The starting design was a minibinder of 64 residues, with three helices and a loop at its N-terminus. Its first two helices lay against the N-terminal helix of the target, a DUF2577 family protein from Veillonella, while its first and third helices met a neighboring patch of strands and loops.

The binder began as: SHYRASILETVEIMVDFMRRYGLSIDEVEAVVRELVAEGFNIPSSERNFRRIRRQTLDAMAALQ

The target sequence was: MEDWHALMANEFRNRDNPKPMGCILGKVQAIGDNWLVTIRNGTFKIDKTNGYICNQILRHEAEYTYEHSGTTTVGGCLGGPNTNYSSKGSGKLHIKPIWKVGDLVKVTPDESGQHYFIDDIVR

The predicted pose of the binder on its target:
Amino acid sequence: MEDWHALMANEFRNRDNPKPMGCILGKVQAIGDNWLVTIRNGTFKIDKTNGYICNQILRHEAEYTYEHSGTTTVGGCLGGPNTNYSSKGSGKLHIKPIWKVGDLVKVTPDESGQHYFIDDIVR
Amino acid sequence: SHYRASILETVEIMVDFMRRYGLSIDEVEAVVRELVAEGFNIPSSERNFRRIRRQTLDAMAALQ
Repeated sequence: MEDWHALMANEFRNRDNPKPMGCILGKVQAIGDNWLVTIRNGTFKIDKTNGYICNQILRHEAEYTYEHSGTTTVGGCLGGPNTNYSSKGSGKLHIKPIWKVGDLVKVTPDESGQHYFIDDIVR
Repeated sequence: SHYRASILETVEIMVDFMRRYGLSIDEVEAVVRELVAEGFNIPSSERNFRRIRRQTLDAMAALQ
């Protein structure tokens, strides 16, 4: 039995009761369909096979409504009669992805340590 | 619940030993498989082994 076999076994034995893993700093290497985030100074890759991007980072749509009302003076005269107006509407905002290559991101491992969430951009 | 080594931790251990002892990926993977068979709490599905192997080789390439 080589000494390194026993040393390697000991490294895994030390993980039987590990400290919880905290959030990890990542870097955006690519965006879009083939997005890529790396952690550990570029040595560990997170992509669509092992990671998820929180919706706030990605392109999404938001619905909105507005209401605008007030009064205006008919004919432009001081003291003239007032006319009420009201305007209402709704629509959708098409929100572009907020991340770009080179951005730093907060990465959170899942409970099993097998998948990674890309939570938000950090500065 | 018993916490097991994550894929990240497994990859880091394998990379460390490959670099420190000049071992091949096949040598360190074989030991990890032996440890799983002995009951060590390591990600052990074939899918996880493929993920670990891919990440380990990519990490070794990045550290060159």

All structures and effects on binding described here were predicted by computation, and none was measured at the bench.

On one side, binder residues Ile13, Phe17, Val31, Leu35 and Phe40 covered a hydrophobic stripe that included the target's Trp4, Met8 and Phe12. On the other, binder residues Ile7, Leu8, Val11 and Gln55 gathered around the target's Phe44. Each variant made one replacement in the binder, always on the best design so far, and only advantageous replacements were kept.

The first replacement, D58H, was predicted to be tolerated. In the binder's third helix, Asp58 had formed a salt bridge with the target's Lys45. Histidine still rested against that lysine, and also touched target Thr43 and hydrogen bonded to the backbone of target Gly42. These contacts may have offset the lost charge pair.

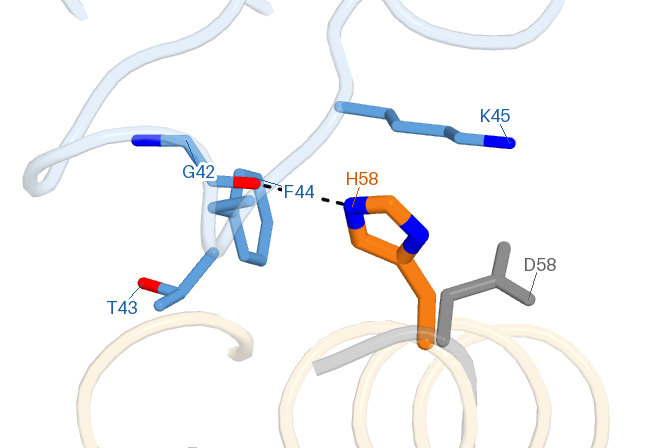
D58H is shown with the old side chain in gray, the new one in orange, and target Gly42, Thr43, Phe44 and Lys45 in blue. Only one of the repeated predictions is pictured each time, with dashes for its possible hydrogen bonds; the text goes by what most predictions agree on, which may be fewer bonds.

L8R was predicted to be severely damaging. The binder's Leu8, in the first helix, had nestled against target Ile39, Arg40 and Phe44, and with arginine the binder could not be placed reliably. A positive charge was probably ill suited to a largely hydrophobic site already bordered by an arginine.

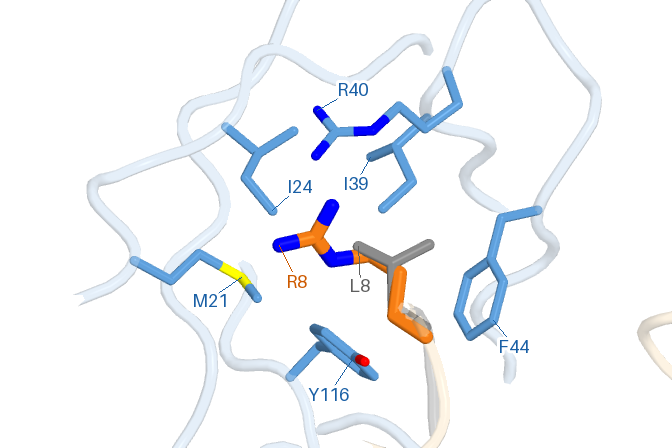
L8R is laid onto the earlier design's pose, among target residues including Ile39, Arg40 and Phe44.

Next door, I7N was predicted to be damaging. Asparagine preserved the isoleucine's backbone hydrogen bond to target Gly113 and its contact with target Gln114, but no longer touched target Phe44. Contacts shifted elsewhere too, though the simplest reading was that a small amide covered the aromatic ring poorly.

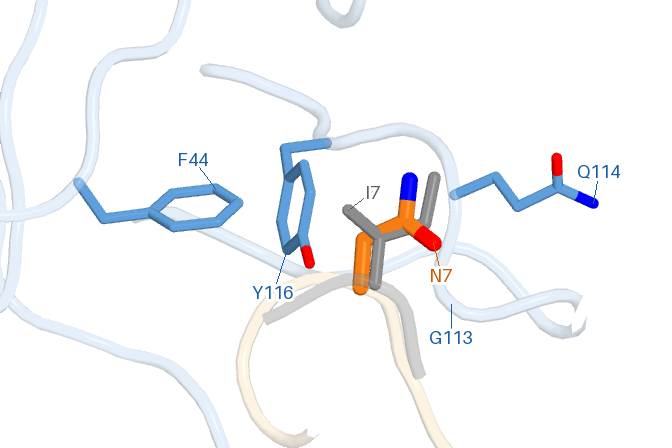
I7N appears beside target Phe44, Gly113, Gln114 and Tyr116.

R51E, in the third helix, was predicted to be advantageous. Arginine had hydrogen bonded to the backbone of target Thr49, whereas glutamate bonded to target Asn50. Farther away, the binder's Arg4 gained hydrogen bonds to the backbone of target Arg13 and Arg15. Glutamate accepts hydrogen bonds where arginine donates them, which may have suited this polar loop. The variant became the best design so far.

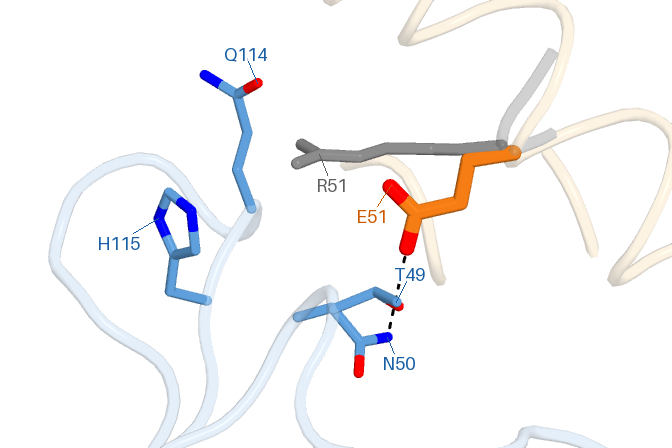
R51E is drawn with target Thr49, Asn50, Gln114 and His115.

On that background, A59Q was predicted to be highly damaging. The binder's Ala59 had sat against target Thr43. Glutamine kept the contact and added a hydrogen bond to that residue's backbone, but the binder's Leu63, a turn along the third helix, lost touch with the same threonine. The longer side chain may have crowded a close fit.

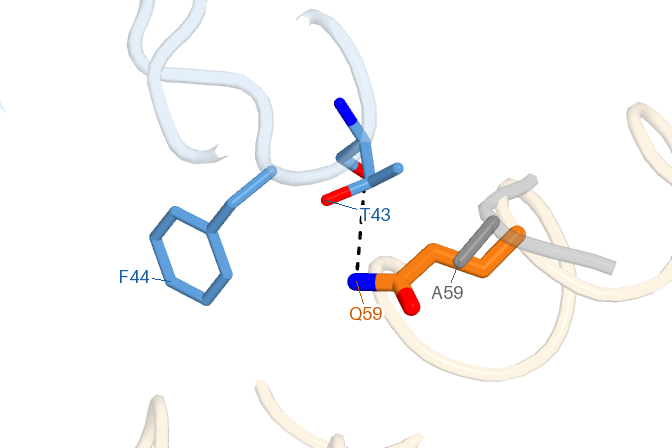
A59Q is seen next to target Thr43 and Phe44.

The prediction for I7L was damaging. Like isoleucine, leucine touched target Phe44 and Gln114, and backbone hydrogen bonds to target Gly113 and Tyr116, absent from the best design so far, appeared. However, the binder's Asn48 lost its hydrogen bond to target Gln114, and binder Arg54 came near the like charge of target Lys45. The different branching may have disturbed how the third helix sat.

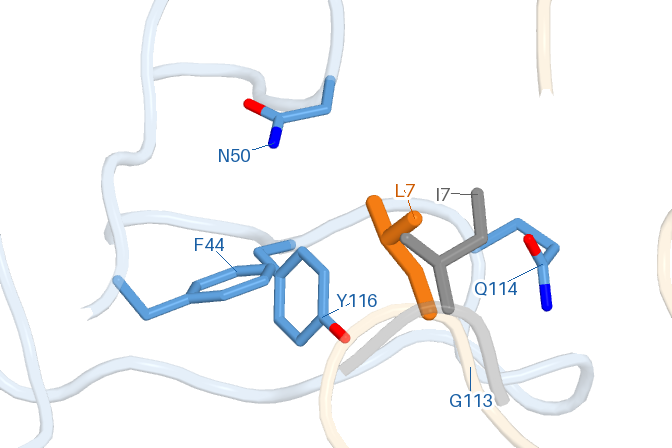
I7L is shown among target residues including Phe44, Gly113 and Gln114.

L23K, in the loop after the first helix, was also predicted to be damaging. Both side chains lay against target Trp4, but flexible, charged lysine was probably a poorer cover for the indole ring than leucine. A salt bridge between binder Glu38 and target Arg13 also disappeared, along with the hydrogen bonds from binder Arg4.

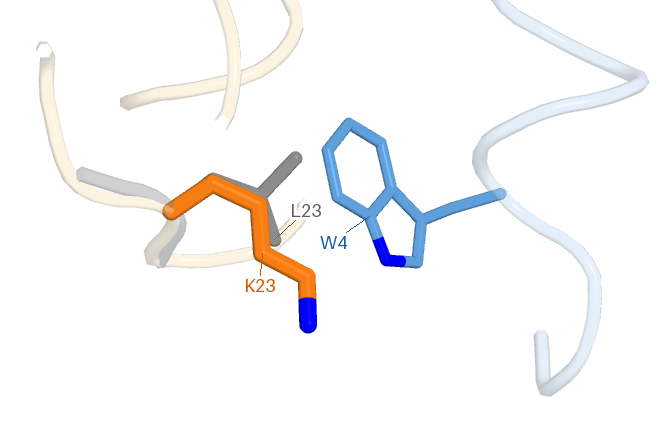
L23K is pictured with target Trp4.

The charge reversal E9K was predicted to be severely damaging. In the best design so far, Glu9 of the binder's first helix made a salt bridge with target Arg15 and a hydrogen bond to target Asn17. With lysine, no dependable arrangement of the complex emerged, plausibly because attraction to the arginine had turned into repulsion.

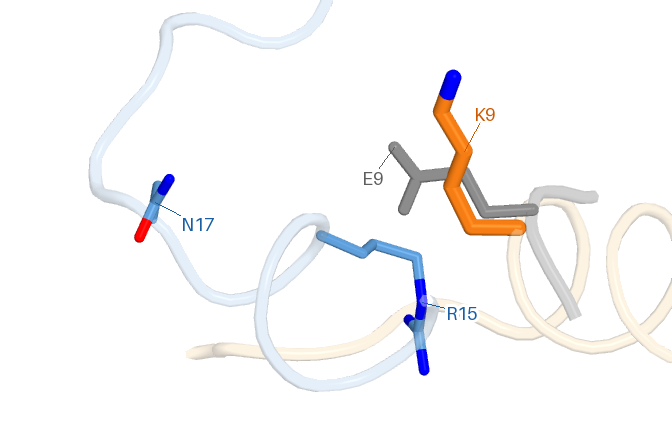
E9K appears with target Arg15 and Asn17.

I42V was predicted to be tolerated, leaving things about level. The binder's Ile42, in the loop before the third helix, had touched target Phe12 at the start, but by now had no consistent partner on the target. Neither did valine, which likely explained why trimming the side chain mattered little. Isoleucine stayed.

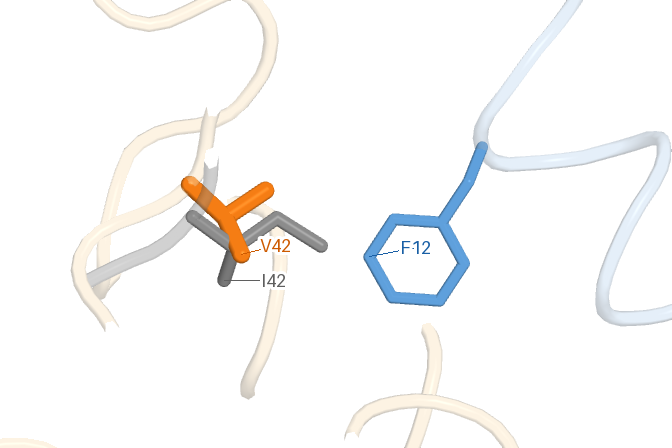
I42V is drawn with target Phe12.

A5L, in the binder's N-terminal loop, was predicted to be advantageous. Alanine at this stage touched only target Phe12, while leucine also reached target Arg15 and Pro18, and the binder's Tyr3 gained a contact with target Pro20. The broader nonpolar coverage apparently outweighed the loss of the hydrogen bonds from binder Arg4. This replacement was carried forward with R51E.

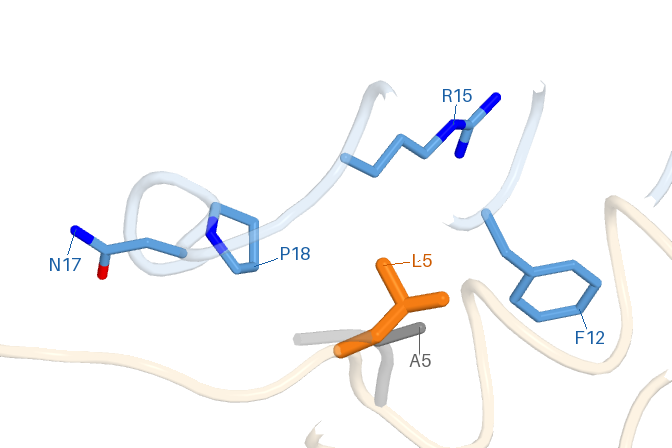
A5L is shown with target Phe12, Arg15, Asn17 and Pro18.

In the second helix, E34Y was predicted to be strongly damaging. The binder's Glu34 had hydrogen bonded to target His5, whereas tyrosine found no lasting contact. The salt bridge from binder Glu38 to target Arg13 was lost as well, suggesting that these polar links helped seat the second helix beside the hydrophobic stripe.

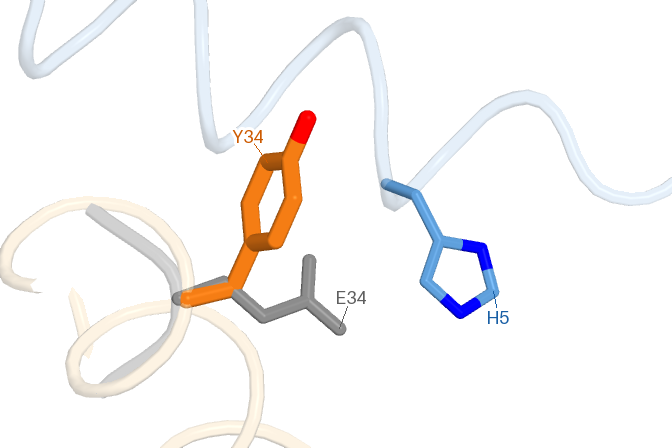
E34Y is seen with target His5.

Q55Y was predicted to be damaging. The binder's Gln55, in the third helix, had lain against target Phe44 and Lys45 and hydrogen bonded to the latter's backbone. Tyrosine kept only the phenylalanine contact, while binder Ile7 lost touch with that ring and binder Leu8 with target Ile39. The bulky side chain seemed both to remove a hydrogen bond and to displace its neighbors.

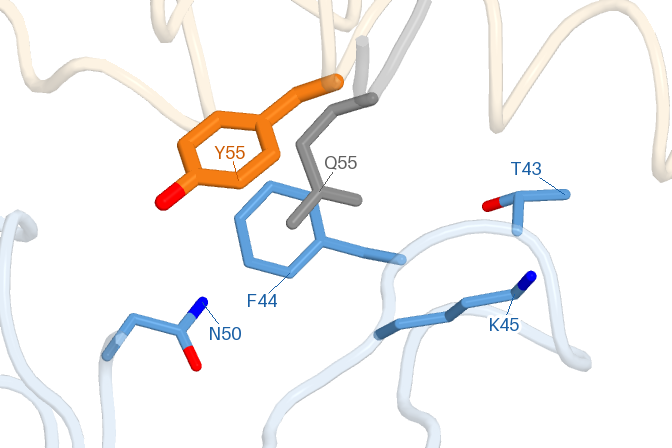
Q55Y appears alongside target Thr43, Phe44, Lys45 and Asn50.

For S6G, just before the first helix, the predicted effect was advantageous. Serine had touched target Met21 and Gly113, and glycine merely grazed the latter. Around it, however, binder Arg4 gained a hydrogen bond to the backbone of target Ser112, and the backbones of binder Ile7 and Leu8 bonded to target Gly113 and Tyr116, respectively. Glycine's flexibility may have let the loop settle, although those last two bonds had also appeared with I7L and so were no guarantee of improvement. S6G joined the best design so far.

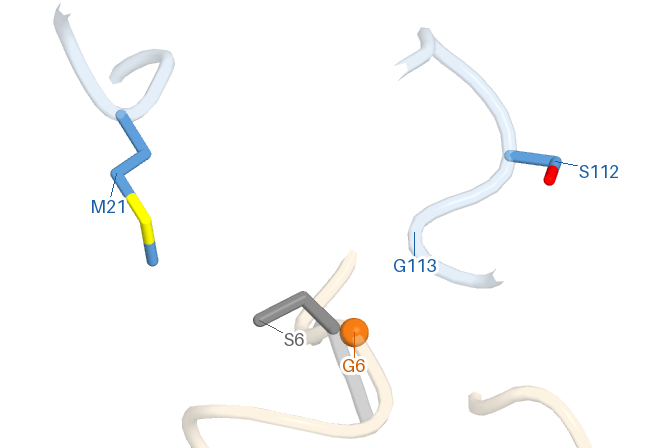
S6G is pictured with target Met21, Ser112 and Gly113.

L5Q was predicted to be very damaging. The binder's Leu5 had spanned target Phe12, Arg15 and Pro18, but glutamine held none of them steadily. Binder His2 and Tyr3 also lost contacts around target Asn17 and Pro18. Since glutamine is similar in size, leucine's hydrophobic character was probably what anchored this loop.

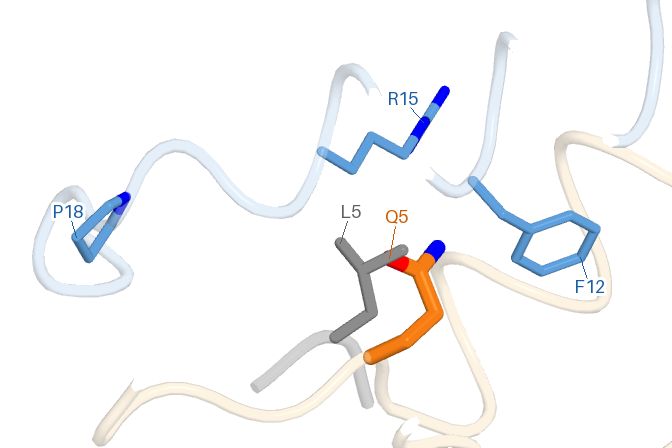
L5Q is drawn with target Phe12, Arg15 and Pro18.

Q55R was predicted to be severely damaging. Glutamine's fit against target Phe44 and Lys45 gave way to a complex too uncertain for its contacts to be read. Like tyrosine, arginine may have been unable to reproduce the amide's fit to the strand, and its charge beside the lysine could have added to the cost.

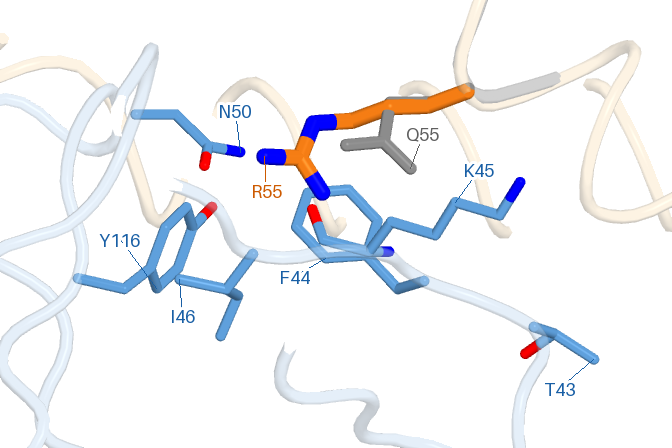
Q55R is overlaid on the earlier design's pose, with target residues including Phe44, Lys45 and Ile46.

N48D was predicted to be tolerated, with no clear gain, and was not kept. From the third helix, both asparagine and aspartate hydrogen bonded to target Gln114. Their similar shapes and shared ability to accept a hydrogen bond probably made them interchangeable here.

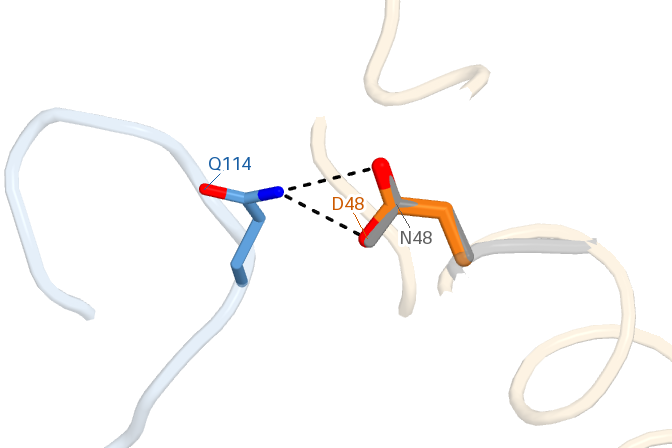
N48D is shown with target Gln114.

The best design overall combined A5L, S6G and R51E. It was predicted to be far better than the start, and its interface was modelled with confidence.

Its sequence was: SHYRLGILETVEIMVDFMRRYGLSIDEVEAVVRELVAEGFNIPSSERNFREIRRQTLDAMAALQ

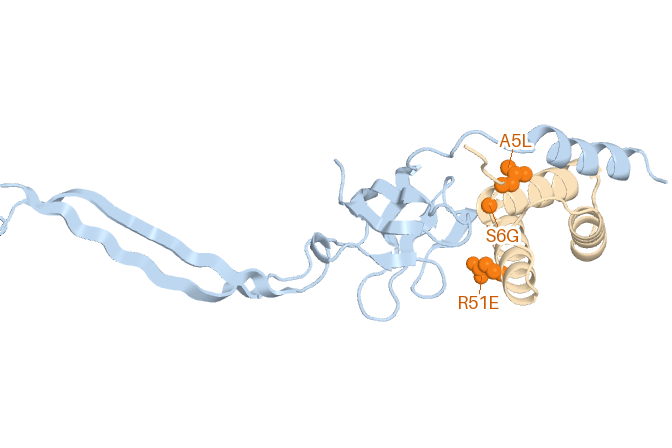
The whole final complex is shown with the target in pale blue, the binder in pale orange, and the replacements A5L, S6G and R51E as orange spheres.

Taken together, the predictions favored a binder that covered two hydrophobic areas of this target. Around target Phe44, that meant the binder's Ile7 and Leu8, with isoleucine preferred even to leucine at position 7. Along the target's N-terminal helix and the following loop, it meant binder Leu23 on target Trp4 and binder Leu5 across target Phe12, Arg15 and Pro18. Binder Ile13, Phe17, Val31, Leu35 and Phe40 filled out this surface, though they were never varied.

Around those areas, the predictions favored glutamate at binder positions 9, 34 and 51, near target Arg15, His5 and Asn50 respectively, and binder Gln55 against the backbone of target Lys45. They also favored small residues in two places, the binder's Gly6 and Ala59, while positions 42, 48 and 58 each accepted the one alternative tried. They disfavored polar or charged side chains at binder positions 5, 7, 8 and 23, positive charge at 9 or 55, and added bulk at 34, 55 or 59, even when it brought a new hydrogen bond.